A site that mixes greasy side chains with charged residues and glycine-rich loops poses a double problem: a binder must bury the nonpolar surface while finding partners for the polar groups it takes out of water. Here that site belonged to a Cupin type-2 domain-containing protein, and the binder was a three-helix minibinder of 68 residues. Every structure and binding outcome described here was computed, not measured.

Target sequence: MKMRRIVSAESKAGVVMQVSDVLDTDTADRVTNIWGFDKIPELPLTPDQVLGEYKRLGIFGPKGSVRVDLQVVPPEKAGATDLGALMAKIDFGTGGGMTQGEHGGSMHRTDTIDLAVVLKGEVDIAYPGEDGQVHTTTAKEGDFFVQNGAFHEFHNRSDDPCVILMFVLGAERKEA

Starting binder sequence: SNFYFLNIMIYQMGKGSKDKEAALKRLKNTLPILIDAKKEAEGYDKKQLGQAIELTIKLIEDTIKELQ

Each step made one or two replacements in the reference, meaning the best design so far, and was judged against it. The starting binder was the first reference, although it could not be placed reliably on the target.

Step 1 made R26N in the binder's second helix, after which the binder was predicted to grip the target more loosely than the reference did. A long cationic side chain became a short neutral amide, but neither design had a trustworthy pose to explain the loss.

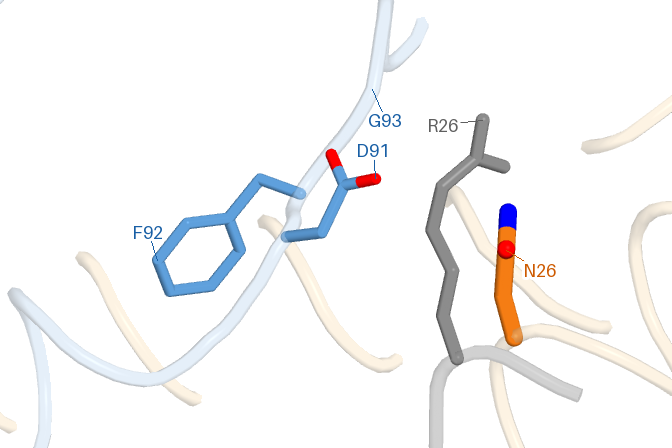
R26N near target D91, F92 and G93, with the old side chain gray, the new one orange and target residues blue. In every panel, a dashed line is a polar contact in that particular model; only those that persist from model to model count as bonds in the text.

In the presence of L34Y+L49A, step 2, modelled binding appeared diminished. Helix 2 gained an aromatic ring and helix 3 lost nonpolar bulk. Either might have disturbed packing between the helices, but the interface remained undefined.

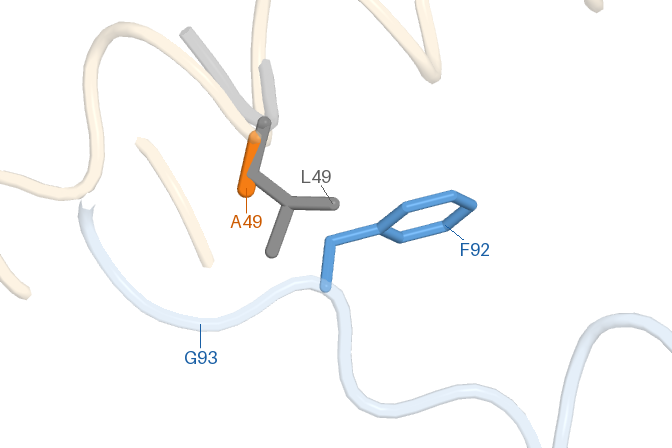
L49A near target F92 and G93, with the old binder laid onto the new pose.

In the N7S+M13L variant of step 3, the predicted hold on the target was weaker. Both replacements shortened side chains on helix 1, and with no dependable contacts to compare, the cause stayed open.

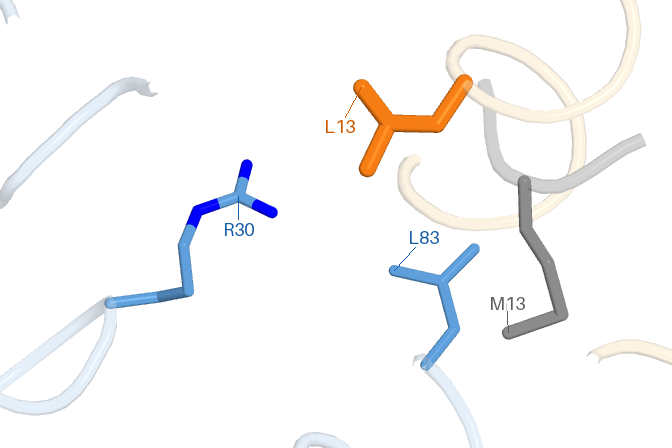
M13L with target R30 and L83, the old binder superimposed on the new pose.

Once F5I+L6M was made in step 4, the binder was expected to grip about as tightly as the reference. These helix 1 neighbors changed shape but stayed hydrophobic, and the placement stayed uncertain.

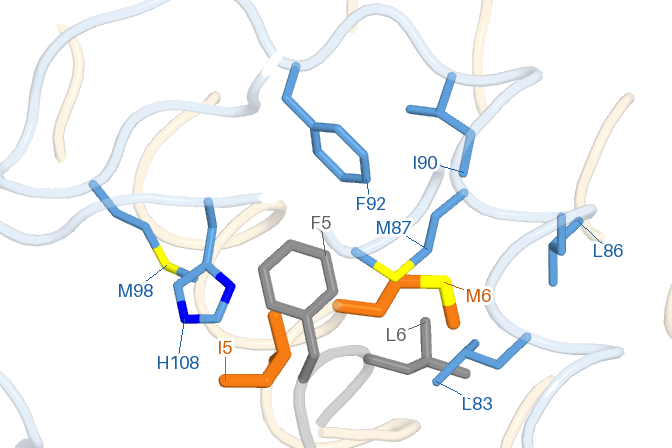
F5I+L6M among target L83, L86, M87, I90, F92, M98 and H108.

With F5I alone, step 5, computed binding appeared unaffected. Trading the ring for a branched chain made no evident difference, though tolerance in a binder without a settled pose says little about what a formed interface needs.

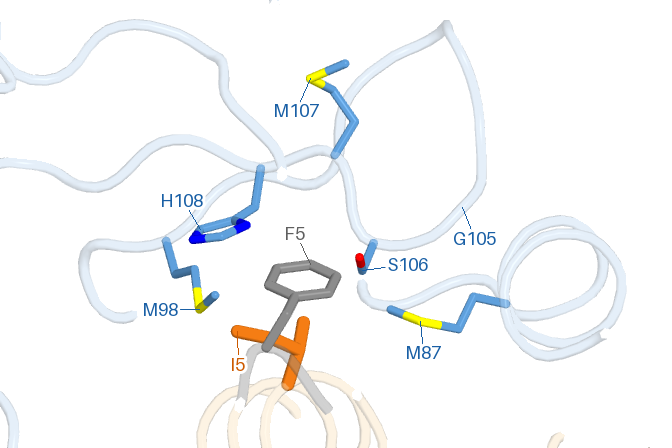
F5I near target M87, M98, S106 and H108.

In the Q12W+L49W variant of step 6, the modelled hold was essentially unchanged. Tryptophans on helices 1 and 3 offered much more surface to bury, yet no definite binding arrangement emerged.

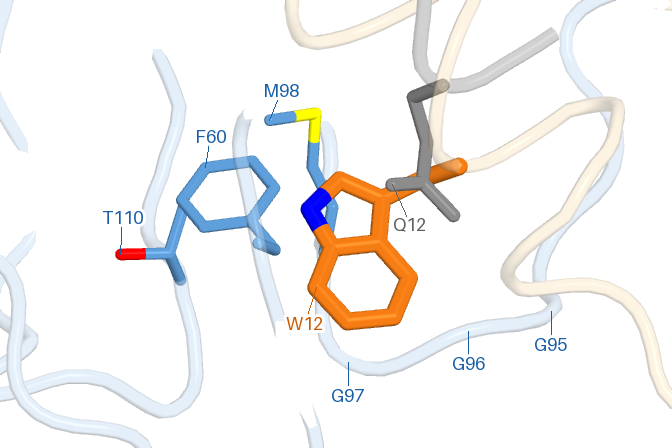
Q12W near target F60, G96, M98 and T110.

Step 7 made R26K, and the predicted grip was about as tight as the reference's. Lysine preserved the positive charge and much of the reach that asparagine had removed, a possible reason for the difference, though no reliable contacts supported it.

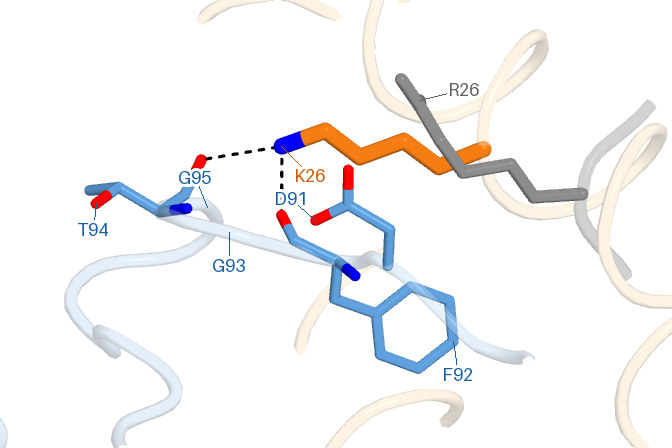
R26K beside the target loop from D91 to G95.

In the presence of R26Y, step 8, computed binding appeared diminished, again without a credible pose. Both neutral residues tried here had fared worse while lysine was tolerated, suggesting a preference for positive charge. The starting binder was still the reference.

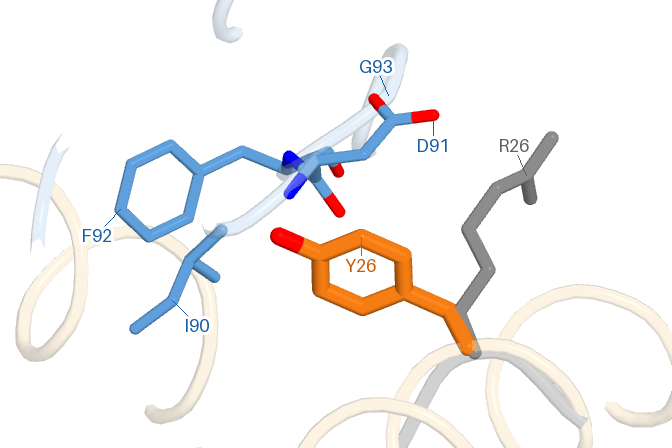
R26Y near target I90, D91, F92 and G93, with the old binder laid onto the new pose.

In the K15Y variant of step 9, the predicted hold was far stronger. The binder now took a defined position, with Y15 on helix 1 lying against target R56 and forming a backbone-to-backbone hydrogen bond with target G58. An aromatic ring is a good partner for arginine, whereas lysine would repel it. Since the hydrogen bond used no side-chain atoms, tyrosine probably helped by seating this end of the helix against the loop. K15Y was carried forward as the new reference.

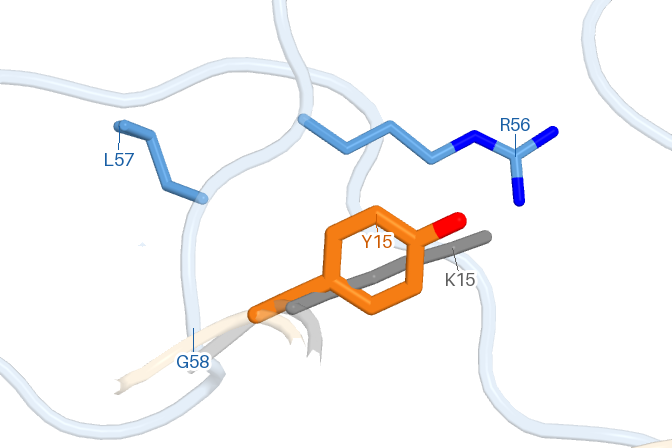
K15Y with target R56, L57 and G58, the old binder superimposed on the new pose.

Once Q12I was made in step 10, the binder was expected to grip far more loosely than that reference. Binder Q12 had rested against target F60 and hydrogen-bonded to the backbone of target I59 and F60. Isoleucine's side chain cannot make such bonds, and the variant could no longer be placed with confidence, suggesting that this polar contact helped anchor helix 1.

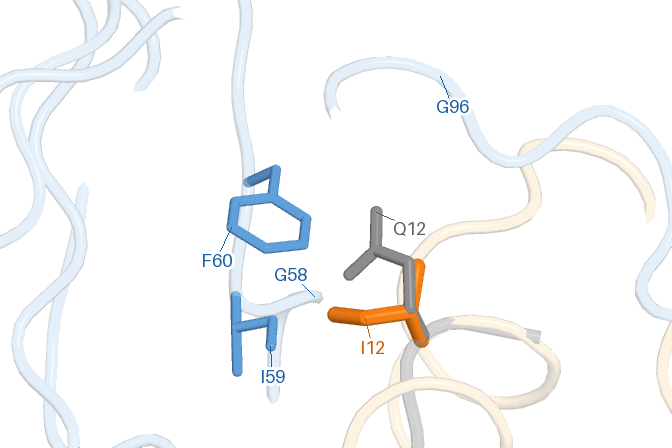
Q12I near target G58, I59, F60 and G96, with the variant laid onto the earlier design's pose.

With M13L, step 11, modelled binding appeared greatly diminished. Binder M13 had packed against target F92, whereas leucine only grazed D91 and F92. Elsewhere, binder F5 lost contact with target Q100, binder Y11 its hydrogen bond to the target N33 backbone, and binder D62 its salt bridge with target R30. Methionine's long, flexible chain may have reached the ring in a way that branched leucine could not, so hydrophobicity alone seemed insufficient.

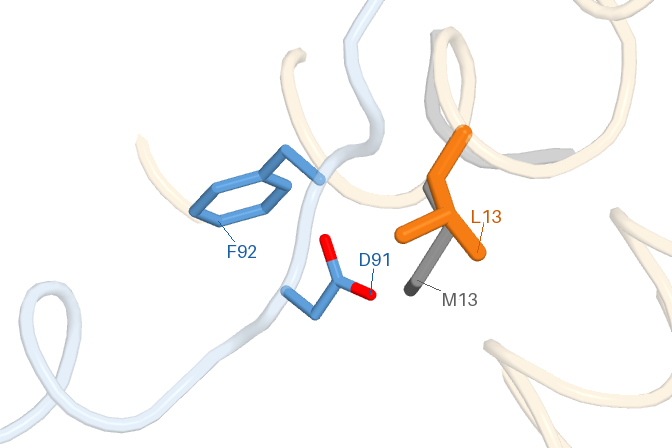
M13L beside target D91 and F92.

In the Y4L variant of step 12, the computed hold was about the same. Y4, on binder helix 1, had hydrogen-bonded to target Q71 and leaned on V73 and F154 in the target's strands. Leucine touched all three without the bond. Meanwhile binder I8 gained contact with target M98, and binder Q12 lost its bond to the target F60 backbone. Covering this patch apparently mattered more than supplying a hydroxyl. The reference kept Y4.

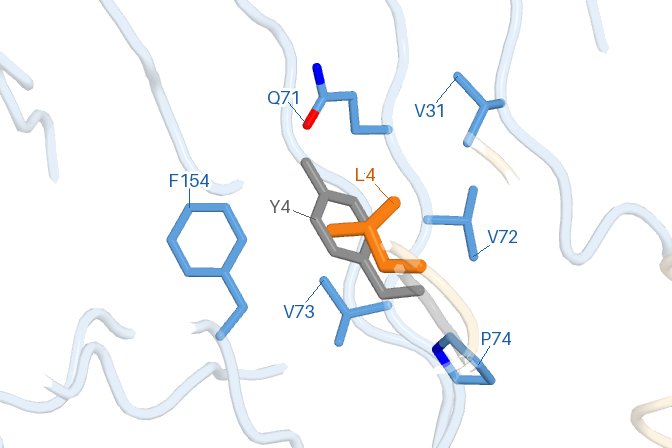
Y4L among target V31, Q71, V73 and F154.

Step 13 made M13I+Q48M, and the predicted grip was looser than the reference's. Isoleucine kept the contact with target F92, but on helix 3, where Q48 had lain against target K77, methionine only brushed K77 and A78. Binder Y11 also lost its bond to the target N33 backbone. This step alone could not assign the loss to either replacement.

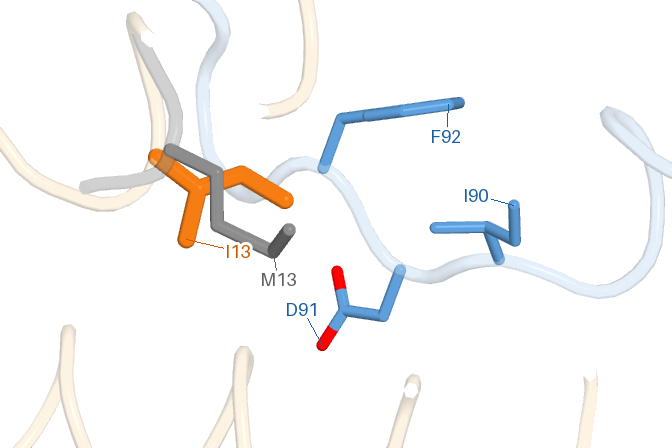
M13I beside target I90, D91 and F92.

In the presence of Q48M alone, step 14, computed binding also appeared diminished. The side chain's contact moved from target K77 to A78, and a polar amide may simply have suited the lysine's surroundings better. Q48M could therefore have accounted for the previous loss, leaving the effect of M13I uncertain.

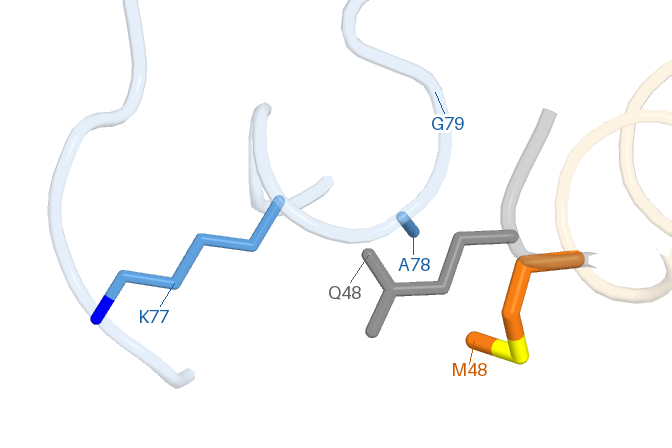
Q48M near target K77, A78 and G79.

In the Y4W+Q12I variant of step 15, the modelled hold was far weaker. Tryptophan covered target Q71, V73 and F154 and reached H108, but gave up the hydrogen bond to Q71. Isoleucine touched target F60, G96 and M98 without glutamine's bonds to the backbone. Binder F5 also parted from target Q100, and binder Y11 from target V31 and N33. Because Q12I had been very costly by itself, Y4W could not be judged, but the new packing evidently did not make up for what was lost.

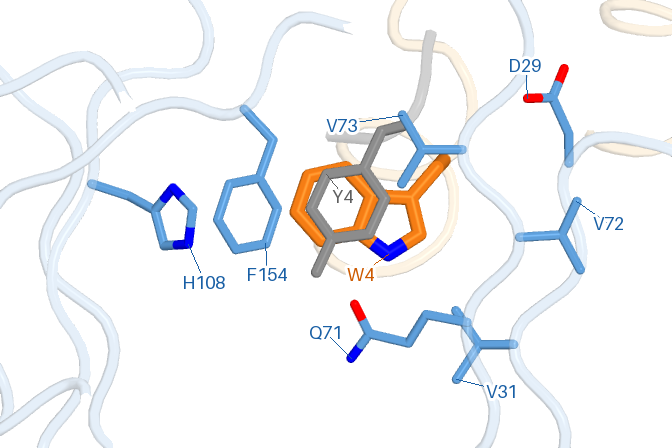
Y4W among target V31, Q71, V73, H108 and F154.

Once Q12E+A52E was made in step 16, the binder was predicted to grip more tightly than the reference. E12 kept the hydrogen bonds to the backbone of target I59 and F60 and packed along G58, I59 and F60, as might be expected of a carboxylate, a strong acceptor for backbone NH groups. On helix 3, A52 had made no lasting contact, whereas E52 formed a salt bridge with target R30 and lay against P74.

Binder F3, N7 and I8 gained contacts with target P74, R30 and M98, respectively, while binder Y11, Q48 and D62 lost their links to target N33, K77 and R30. Target R30 had thus exchanged one acidic partner for another. Neither replacement was tested alone, so the credit belonged to the pair, and both joined K15Y in the new reference.

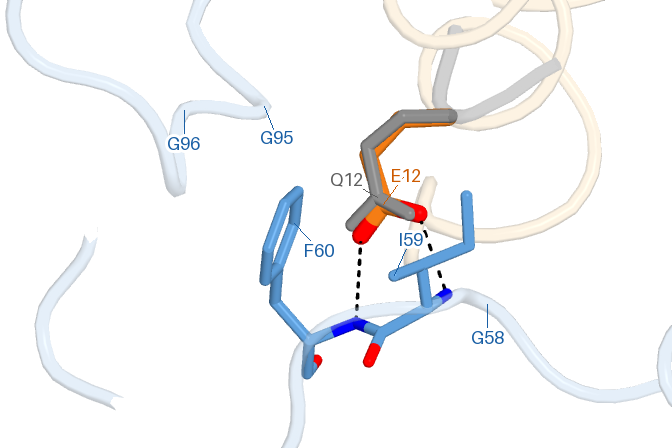
Q12E with target G58, I59, F60, G95 and G96.

With E52I, step 17, modelled binding appeared diminished. Isoleucine kept neither the salt bridge to target R30 nor the contact with P74. Binder I8 and M9 came away from target M98, and binder Q48 from target A78, although binder L59 now met target D29. The result supported a role for the acid at position 52, without showing how much E12 had contributed.

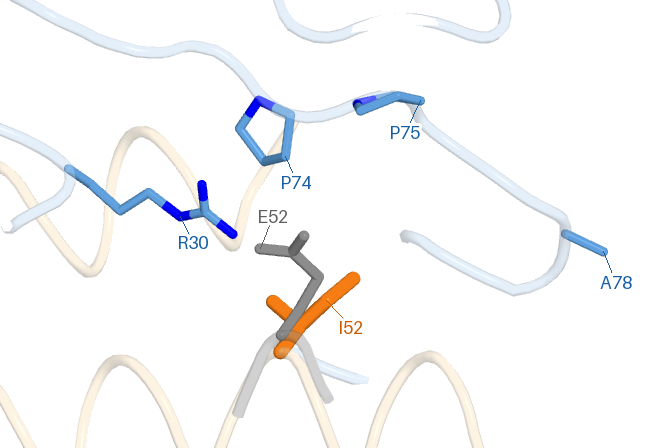
E52I near target R30, P74, P75 and A78.

In the K46D variant of step 18, the predicted hold was essentially unchanged. K46, in a binder loop, had no persistent target contact, and aspartate only skimmed target T81. Binder F3 and Q48 lost their contacts with target P74 and A78 at no evident cost. The position was probably too peripheral for its charge to matter, and the replacement was not kept.

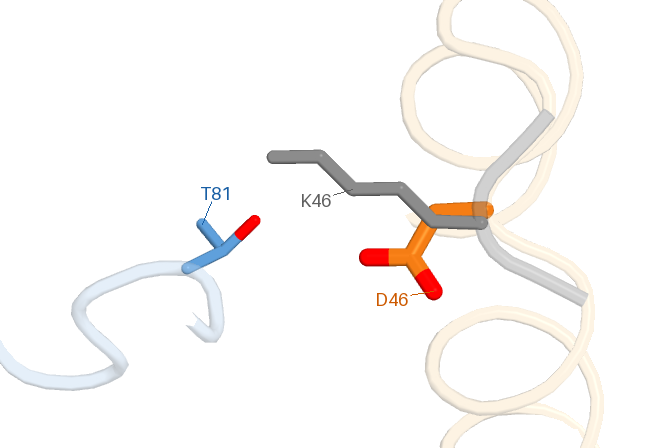
K46D beside target T81.

The best design overall was that of step 16, carrying Q12E+K15Y+A52E. It was predicted to bind far better than the starting binder, with a confidently modelled interface.

Final binder sequence: SNFYFLNIMIYEMGYGSKDKEAALKRLKNTLPILIDAKKEAEGYDKKQLGQEIELTIKLIEDTIKELQ

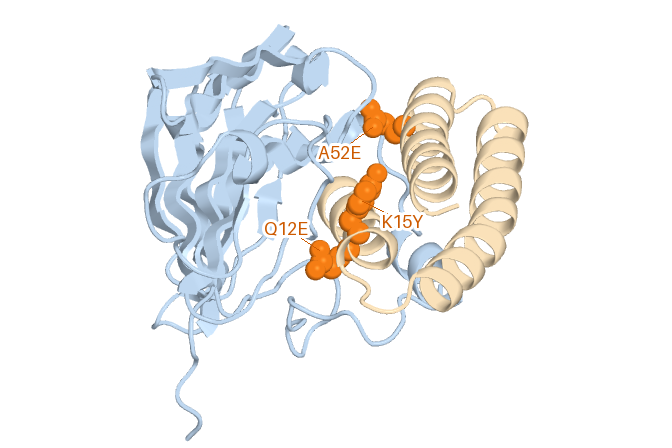
The whole final complex, with the target pale blue, the binder pale orange and the side chains from Q12E+K15Y+A52E as orange spheres.

The predictions favored a binder whose first helix carried most of the interface. Against the target loop from R56 to F60, they favored tyrosine at binder position 15 and a hydrogen-bond acceptor, glutamate or glutamine, at position 12. Methionine at position 13 suited target F92, and either tyrosine or leucine at position 4 covered target V73 and F154. Binder F5, L6, I8 and M9 completed the nonpolar face, around target M87, F92 and M98.

On the other helices, the predictions favored complementary polar groups: glutamate at position 52 for target R30, glutamine over methionine at position 48, and a cation at position 26, where arginine paired with target D91 in the final model. They argued against lysine at position 15, isoleucine at 12 or 52, leucine at 13 and, more tentatively, neutral residues at 26. Above all, they disfavored trading a partner for the target's loop backbone or for R30 for extra hydrophobic surface.